# Substitutions in a minibinder against an HsdR N-terminal domain-containing protein

The target is a protein from Cytophagales that contains a type I restriction enzyme HsdR N-terminal domain, and the sequence used here may represent only one domain of it. The binder is a helical miniprotein of 93 residues.

Target sequence: MSNKLTLNLPSFDYKIKQENGRPYILDVIRKKYIILEPEEWVRQHFIHYMLTSGYPKSLLKIERGHKYNTMAKRSDILAFSREGTPYLLVECKSPDVPITQKVFEQVANYNRIIKAPFLAVTNGMEHYFCKINFETNSFQMLDNLPAYC

Starting design: MSFREKLRRLLRAAERLLKALEGREVRGVRKELRKAIREQRRKLRKGAVWDEQFAKNKLDFQFHRTRKRLERHRRRYARELRELRRDTKEFLS

Predicted structure:
């Protein structure tokens, strides 16, 4: 993966270093360099998009996929409210993975545990956002990244 | 207005958009939209019983995706997209 892949996300001042011939990108949330792969390129772009959109850095958490009790993958980014409750759950995919209804439903199913009122799914080229109503088990698609309140 | 009445109205808006879609650049969107419409029309003909909230979630995503994939053609299909958005909101309410 070179710097030639352009995503449909704002550019940012990324930091890349080479180690043993392999590129690593700085993750400012986990405070370490992570091996640069297509999904990671999407994730780092989306993190910075959230930061420049007003999401507090200290309230973002990133978890990478250790399968805990199912075959289902865990979410990539979790933003918390100022009260410490889940706010936005984000699933990142590499750009060549289409965002289908099935993908969206898998994230929504995992969110039954997390209980974030907002979801996002992105492959860096297309982004889908929704608001969750847990009482009615409904979601409403949104046009844009939810504002941080 | 009943769930089925709202669904029929939404499908008519989607069918008007389907009819307006022409050209190779929208062929994929046209195919997906036709498939979504046919699924629901089949269920209406057969007197199906819906899980209504599941249907609302599914159609909201499908038609939101349709509108998003047509964003660069938005002037060409402005009326049909506006009607689809309006009737989706009504169906979800």
């Amino acid at each position: 993966m070179s710097n030639k892949l352009t995503l449909n996300l704002p550019s940012f001042d990324y930091k890349i270093k080479q180690e043993n011939g392999r590129p690593y990108i700085l993750d400012v949330i986990r405070k370490k360099y992570i091996i640069l792969e297509p999904e990671e390129w999407v994730r780092q772009h989306f993190i910075h998009y959230m930061l420049t959109s007003g999401y507090p850095k200290s309230l973002l958490k990133i978890e990478r996929g250790h399968k805990y009790n199912t075959m289902a993958k865990r979410s990539d980014i979790l933003a918390f409210s100022r009260e410490g409750t889940p706010y936005l759950l984000v699933e990142c995919k590499s750009p060549d993975v289409p965002i289908t209804q099935k993908v969206f439903e898998q994230v929504a199913n995992y969110n039954r545990i997390i209980k974030a009122p907002f979801l996002a799914v992105t492959n860096g080229m297309e982004h889908y956002f929704c608001k969750i109503n847990f009482e009615t088990n409904s979601f409403q698609m949104l046009d844009n990244l939810p504002a941080y309140c | 207005m009943s769930f089925r009445e709202k669904l029929r109205r939404l499908l008519r808006a989607a069918e008007r958009l389907l009819k307006a879609l022409e050209g190779r650049e929208v062929r994929g969107v046209r195919k997906e939209l036709r498939k979504a419409i046919r699924e629901q029309r089949r269920k209406l003909r057969k007197g199906a019983v819906w899980d209504e909230q599941f249907a609302k979630n599914k159609l909201d995503f499908q038609f939101h995706r349709t509108r998003k994939r047509l964003e660069r053609h938005r002037r060409r299909y402005a009326r049909e997209l506006r009607e689809l958005r309006r009737d989706t909101k009504e169906f979800l309410s």

The site on the target combines a helix bearing Gln101 and Phe104, strands bearing Tyr128, Phe139 and Met141, and loop residues such as Ile99, Glu126 and Asp143. The binder faces it mainly with its third helix. All structures and outcomes below are computed, and none has been confirmed by experiment. Each mutant carries one substitution and is compared with the working design, the best sequence found up to that point.

## N57H

Binder Asn57 hydrogen-bonds to the backbone of target Asn137 and Phe139 and rests against Phe139. Consider N57H, which is predicted to worsen binding greatly. The mutant cannot be placed reliably on the target, so its contacts are unknown. A small amide suits the edge of a strand because it can both donate and accept hydrogen bonds, and the bulkier imidazole probably cannot reproduce that geometry.

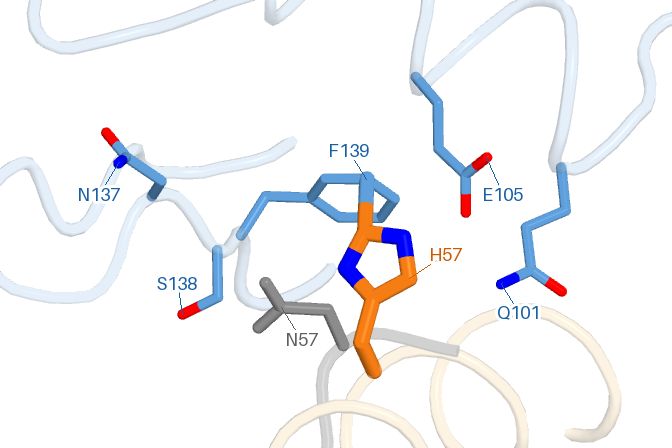
N57H beside target Asn137, Ser138 and Phe139, with the old side chain in gray, the new one in orange and the target's residues in blue. In every panel, a dashed line is a polar contact in that particular model; the text goes by what most predictions agree on, which may be fewer bonds.

## F61T

Binder Phe61 lies at the center of the interface, against target Thr100, Gln101, Phe104, Tyr128 and Met141. The computed call for F61T is that binding is sharply down. No dependable arrangement of the complex emerges. Threonine is short, partly polar and branched at the β-carbon, and it likely leaves this largely nonpolar surface uncovered.

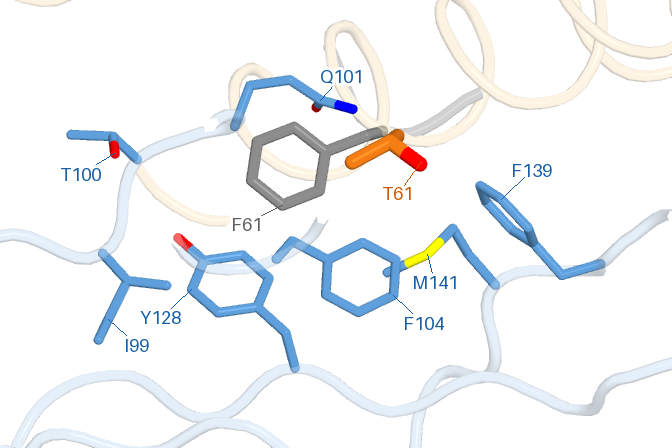
F61T with target Thr100, Gln101, Phe104, Tyr128 and Met141.

## F61I

The same phenylalanine, seated against target Phe104, Tyr128 and Met141, now becomes isoleucine. Our calculations indicate that F61I strongly disfavors complex formation. The binder's position is again uncertain. Hydrophobicity alone therefore seems insufficient, perhaps because isoleucine shares threonine's β-branching and holds much of its bulk close to the helix.

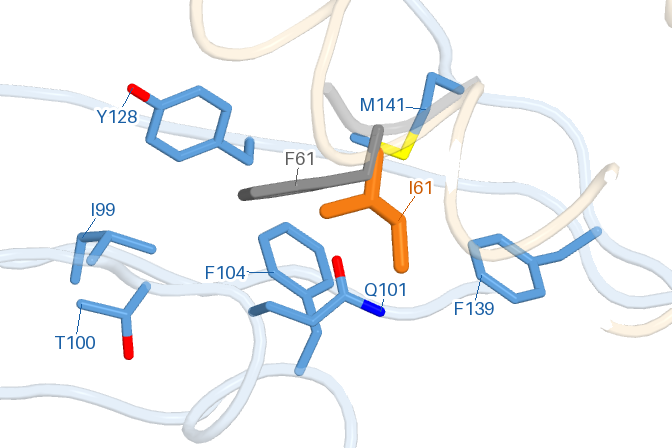
F61I among target Gln101, Phe104, Tyr128 and Met141.

## R85H

Arg85, on the binder's fourth helix, forms a salt bridge with target Asp143. Once R85H is made, the predicted interaction is preserved at about its previous level. His85 makes no persistent contact with the target. The lost ion pair probably contributes little, as is common where water competes for both charges. The substitution is not adopted.

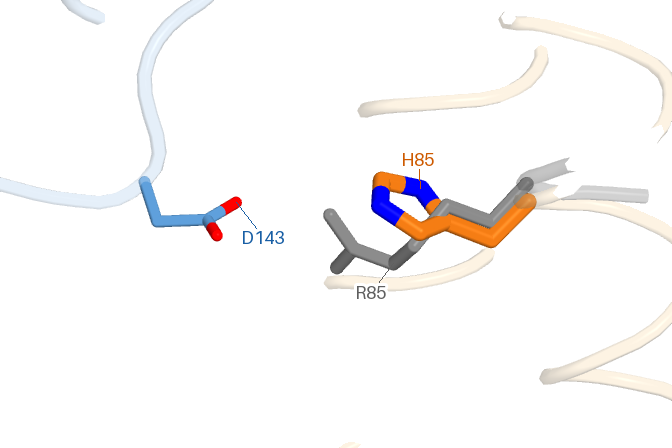
R85H and target Asp143.

## K58A

Binder Lys58 leans against target Gln101. Where K58A is made, the modelled affinity is essentially unchanged. Ala58 only grazes Gln101, which suggests that the long side chain adds little here. The starting sequence remains the working design.

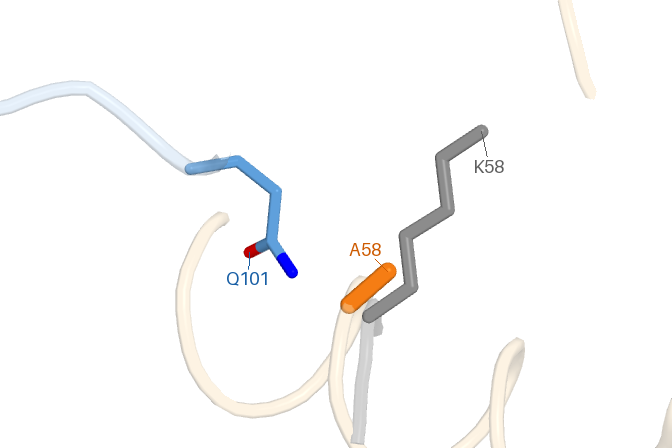
K58A next to target Gln101.

## R65M

Binder Arg65 hydrogen-bonds to the backbone of target Ile99, forms a salt bridge with Glu126, and both hydrogen-bonds to Tyr128 and lies against it. Consider R65M, which is expected to improve binding. Met65 keeps only the packing with Tyr128, but binder Arg69 takes over the hydrogen bond to Ile99 and meets Glu126, while binder Asn57 gains contact with target Ser138. A plausible reading is that a slender, flexible, nonpolar chain covers the tyrosine well, leaving the polar partners to the arginine one turn along the helix. R65M is carried forward into the working design.

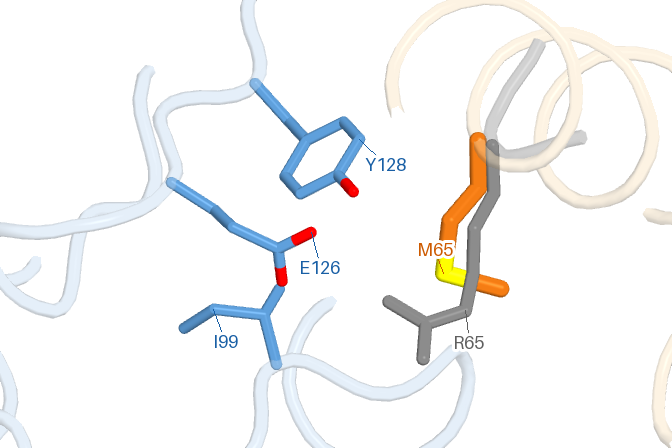
R65M with target Ile99, Glu126 and Tyr128.

## H64L

In the working design, binder His64 sits against target Tyr128 and Met141 and hydrogen-bonds to the backbone of Leu142. For H64L, the prediction is that binding falls steeply. The calculation does not settle on a credible complex. Leucine could supply nonpolar contact, but it has neither the flat ring nor the hydrogen-bonding nitrogen, and the position may need both.

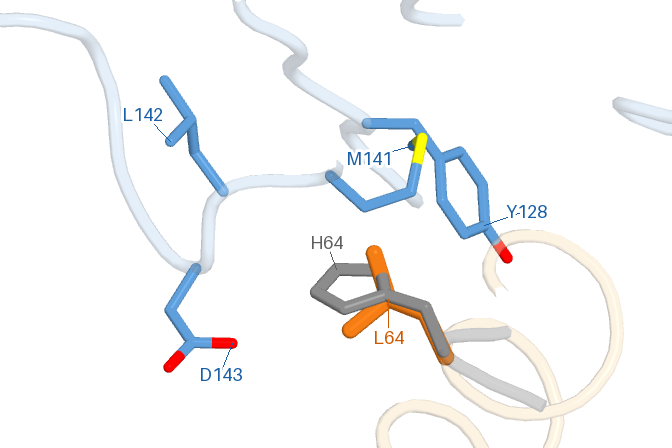
H64L near target Tyr128, Met141 and Leu142.

## M65F

The newly introduced Met65 of the binder rests on target Tyr128. Our calculations indicate that M65F weighs heavily against complex formation. No trustworthy binding mode is found. Arginine and methionine are both flexible and unbranched near the backbone, so a broad, rigid ring may simply not fit beside the tyrosine.

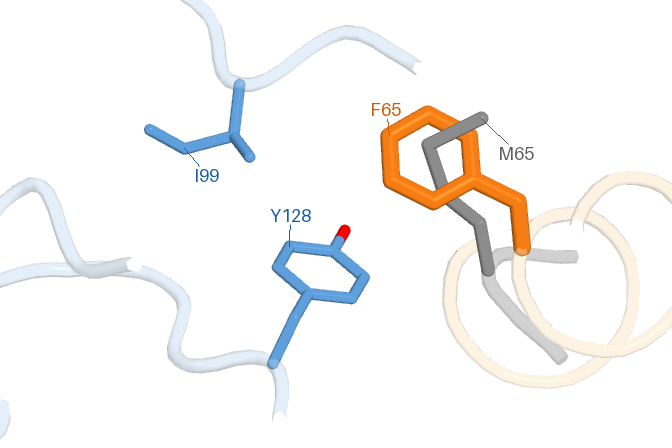
M65F with target Ile99 and Tyr128.

## F61L

Binder Phe61 still spans target Thr100, Gln101, Phe104, Tyr128 and Met141. Once F61L is made, the computed interaction is about as strong as in the working design. Leu61 retains Gln101, Phe104 and Met141 but loses Tyr128 and Thr100, the latter now reached by binder Met65. Aromaticity thus appears dispensable. Like phenylalanine, leucine branches at the γ-carbon, which may let it project into the site better than isoleucine or threonine, although those were tested before R65M. Phe61 is retained.

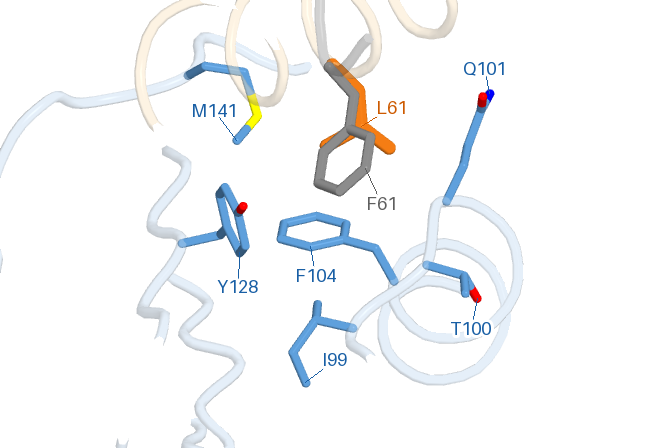
F61L among target Thr100, Gln101, Phe104, Tyr128 and Met141.

## Q53E

Binder Gln53 lies against target Asn137 and Ser138. Where Q53E is made, predicted affinity drops markedly. The mutant has no well-defined position on the target. Since glutamate is nearly the same shape as glutamine, the likely cause is the added negative charge or the loss of the amide's donor group, although the known contacts do not distinguish the two.

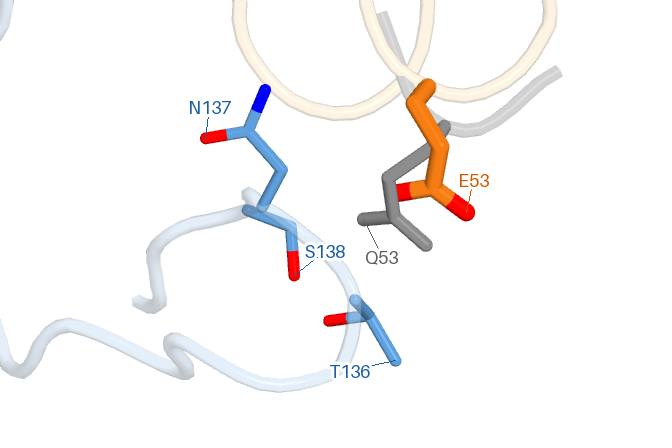
Q53E beside target Thr136, Asn137 and Ser138.

## R45K

Arg45, on the binder's second helix, has no lasting contact with the target. Consider R45K, which is predicted to leave binding much as it is. Lys45 also stays clear of the target, and an exchange of positive residues away from the interface would be expected to matter little. The working design keeps arginine.

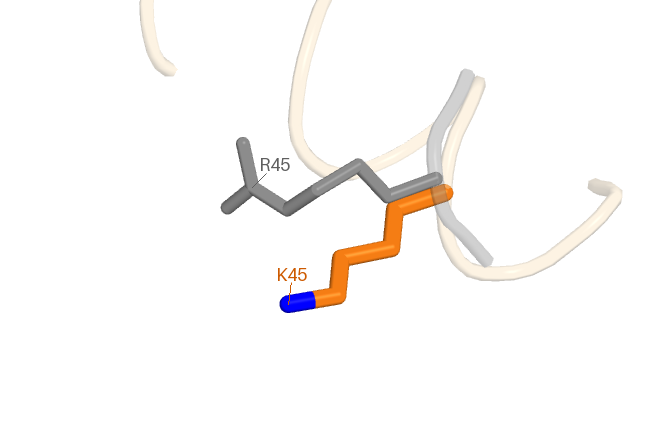
R45K, with no target residue near enough to be drawn.

## H64W

Tryptophan now replaces binder His64, the residue that touches target Tyr128 and Met141 and bonds to the Leu142 backbone. The modelled verdict on H64W is that binding is far weaker. The complex cannot be assigned a reliable structure. Tryptophan offers a ring and an NH group, but it is much larger and holds that donor elsewhere. Together with H64L, this suggests a requirement for a compact ring with a well-placed polar atom.

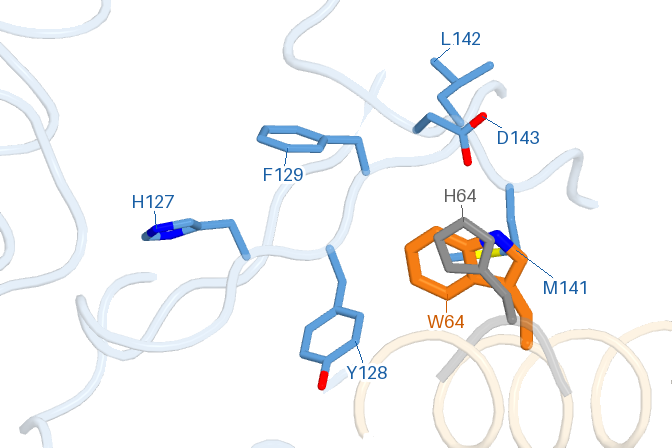
H64W near target Tyr128, Met141 and Leu142.

## N57H in the R65M background

Binder Asn57 keeps its hydrogen bonds to the backbone of target Asn137 and Phe139, and in this background it touches Ser138 as well as Phe139. Our calculations indicate that N57H again strongly disfavors the complex. As before, the binder's placement is unresolved. The same result in both backgrounds supports the inference that the strand edge suits the size and geometry of asparagine.

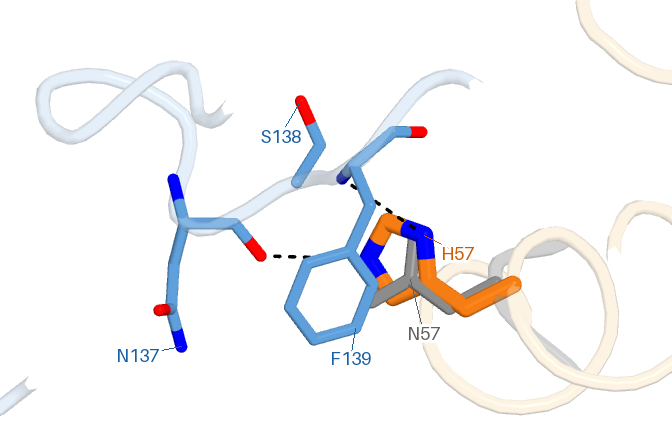
N57H with target Asn137, Ser138 and Phe139.

## D60A

Binder Asp60 contacts target Met141 and hydrogen-bonds to its backbone. Once D60A is made, the predicted interaction is greatly strengthened. Ala60 only brushes Met141, and the target's Thr100 loses its contact with binder Phe61 while gaining one with Met65. These small shifts do not explain so large a gain. Possibly the cost of stripping water from a carboxylate beside a nonpolar side chain outweighs the hydrogen bond, and alanine may also stabilize the helix. D60A joins R65M in the working design.

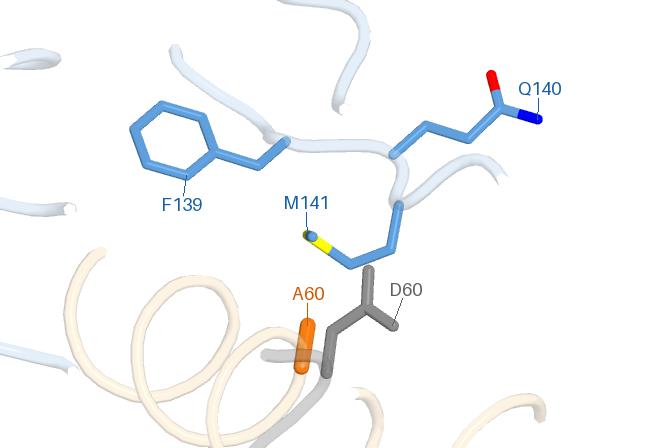
D60A beside target Phe139, Gln140 and Met141.

## F61D

Binder Phe61 now contacts target Gln101, Phe104, Tyr128 and Met141. Where F61D is made, the expected affinity falls a long way. No convincing model of the complex results. Aspartate would remove most of the nonpolar surface and put a charge in its place, consistent with the view that this position needs a sizeable hydrophobic group of suitable shape.

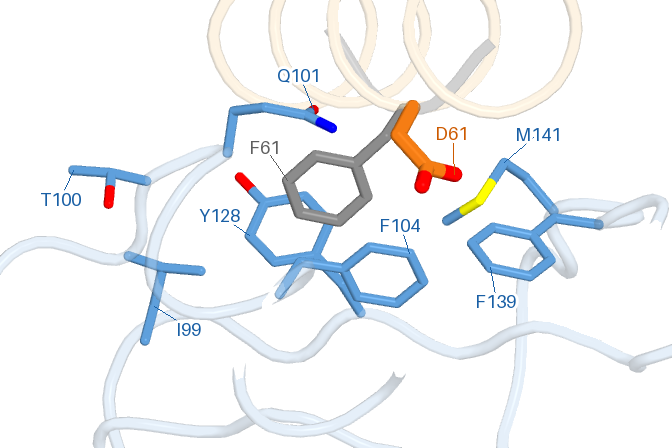
F61D laid onto the earlier design's pose, with target Gln101, Phe104, Tyr128 and Met141.

## Q53M

Binder Gln53, still against target Asn137 and Ser138, is exchanged for a nonpolar residue of similar length. Consider Q53M, which is computed to worsen binding. Met53 touches the same residues, so the contacts alone do not account for the loss. Taken with the larger penalty for glutamate, the result suggests that this polar patch prefers a neutral amide. Gln53 stays.

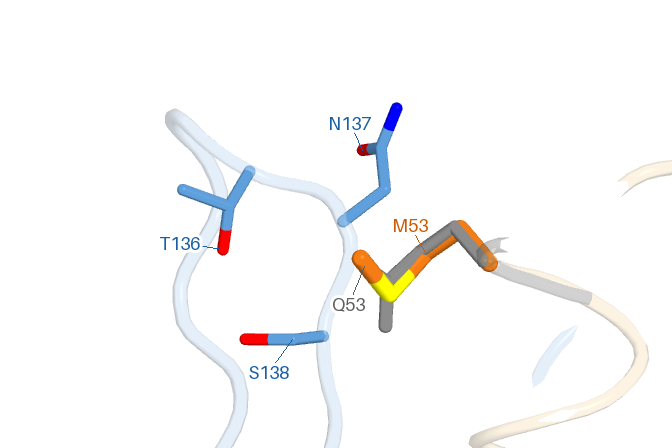
Q53M next to target Thr136, Asn137 and Ser138.

## R69L

Binder Arg69 hydrogen-bonds to target Tyr128 and the Ile99 backbone, and it lies against Glu126, with which it forms a salt bridge. The call for R69L is that predicted binding is down. Leu69 still touches Glu126 but makes none of the polar interactions, and binder His64 loses contact with Tyr128. Arg69 has inherited the polar partners of the original Arg65, and removing it probably leaves them unsatisfied. The substitution is not kept.

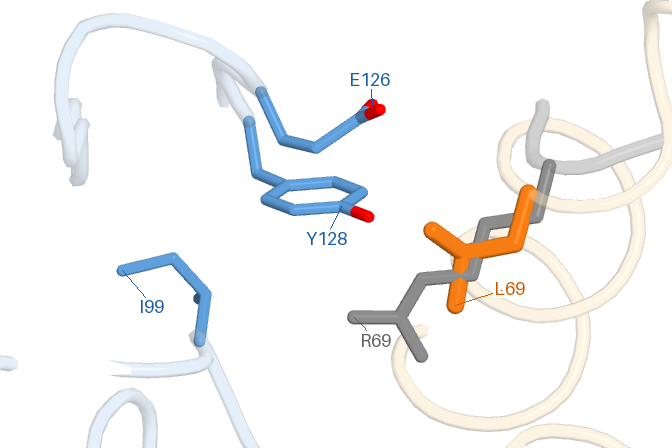
R69L with target Ile99, Glu126 and Tyr128.

## The resulting design

The best design overall carries R65M and D60A. It is predicted to bind far better than the starting sequence, and its interface is modelled with confidence.

Final design: MSFREKLRRLLRAAERLLKALEGREVRGVRKELRKAIREQRRKLRKGAVWDEQFAKNKLAFQFHMTRKRLERHRRRYARELRELRRDTKEFLS

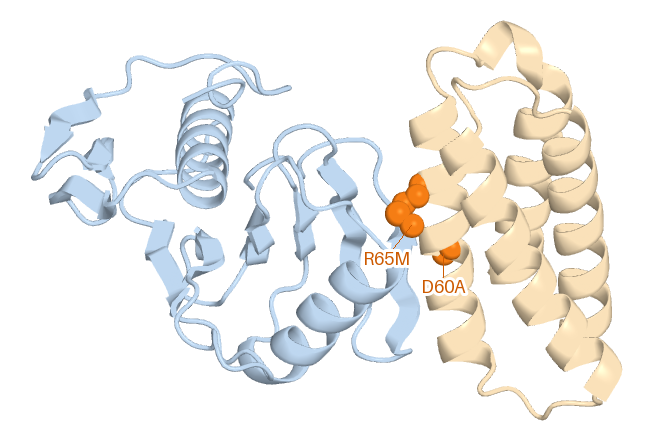
The whole final complex, with the target in pale blue, the binder in pale orange and the side chains changed by D60A and R65M as orange spheres.

## What the target asks of a binder

The predictions favor an interface carried by one face of the binder's third helix, with a nonpolar center between polar anchors. Position 61 needs a hydrophobic side chain that reaches target Phe104 and Met141, either phenylalanine or leucine, whereas threonine, isoleucine and aspartate are to be avoided. Position 65 does best with flexible methionine against target Tyr128 and poorly with phenylalanine. Beside target Met141, position 60 strongly favors alanine over aspartate.

Among the anchors, the predictions favor keeping Asn57 at the backbone of target Asn137 and Phe139, His64 at the backbone of Leu142, and Arg69 against Ile99, Glu126 and Tyr128. Histidine at 57, leucine or tryptophan at 64 and leucine at 69 all weaken modelled binding. Position 53 prefers neutral glutamine to methionine and especially to glutamate. Binder positions 45, 58 and 85 tolerate the substitutions tested, so the contacts that appear most worth protecting are the central packing and the hydrogen bonds to the target's backbone on either side of it.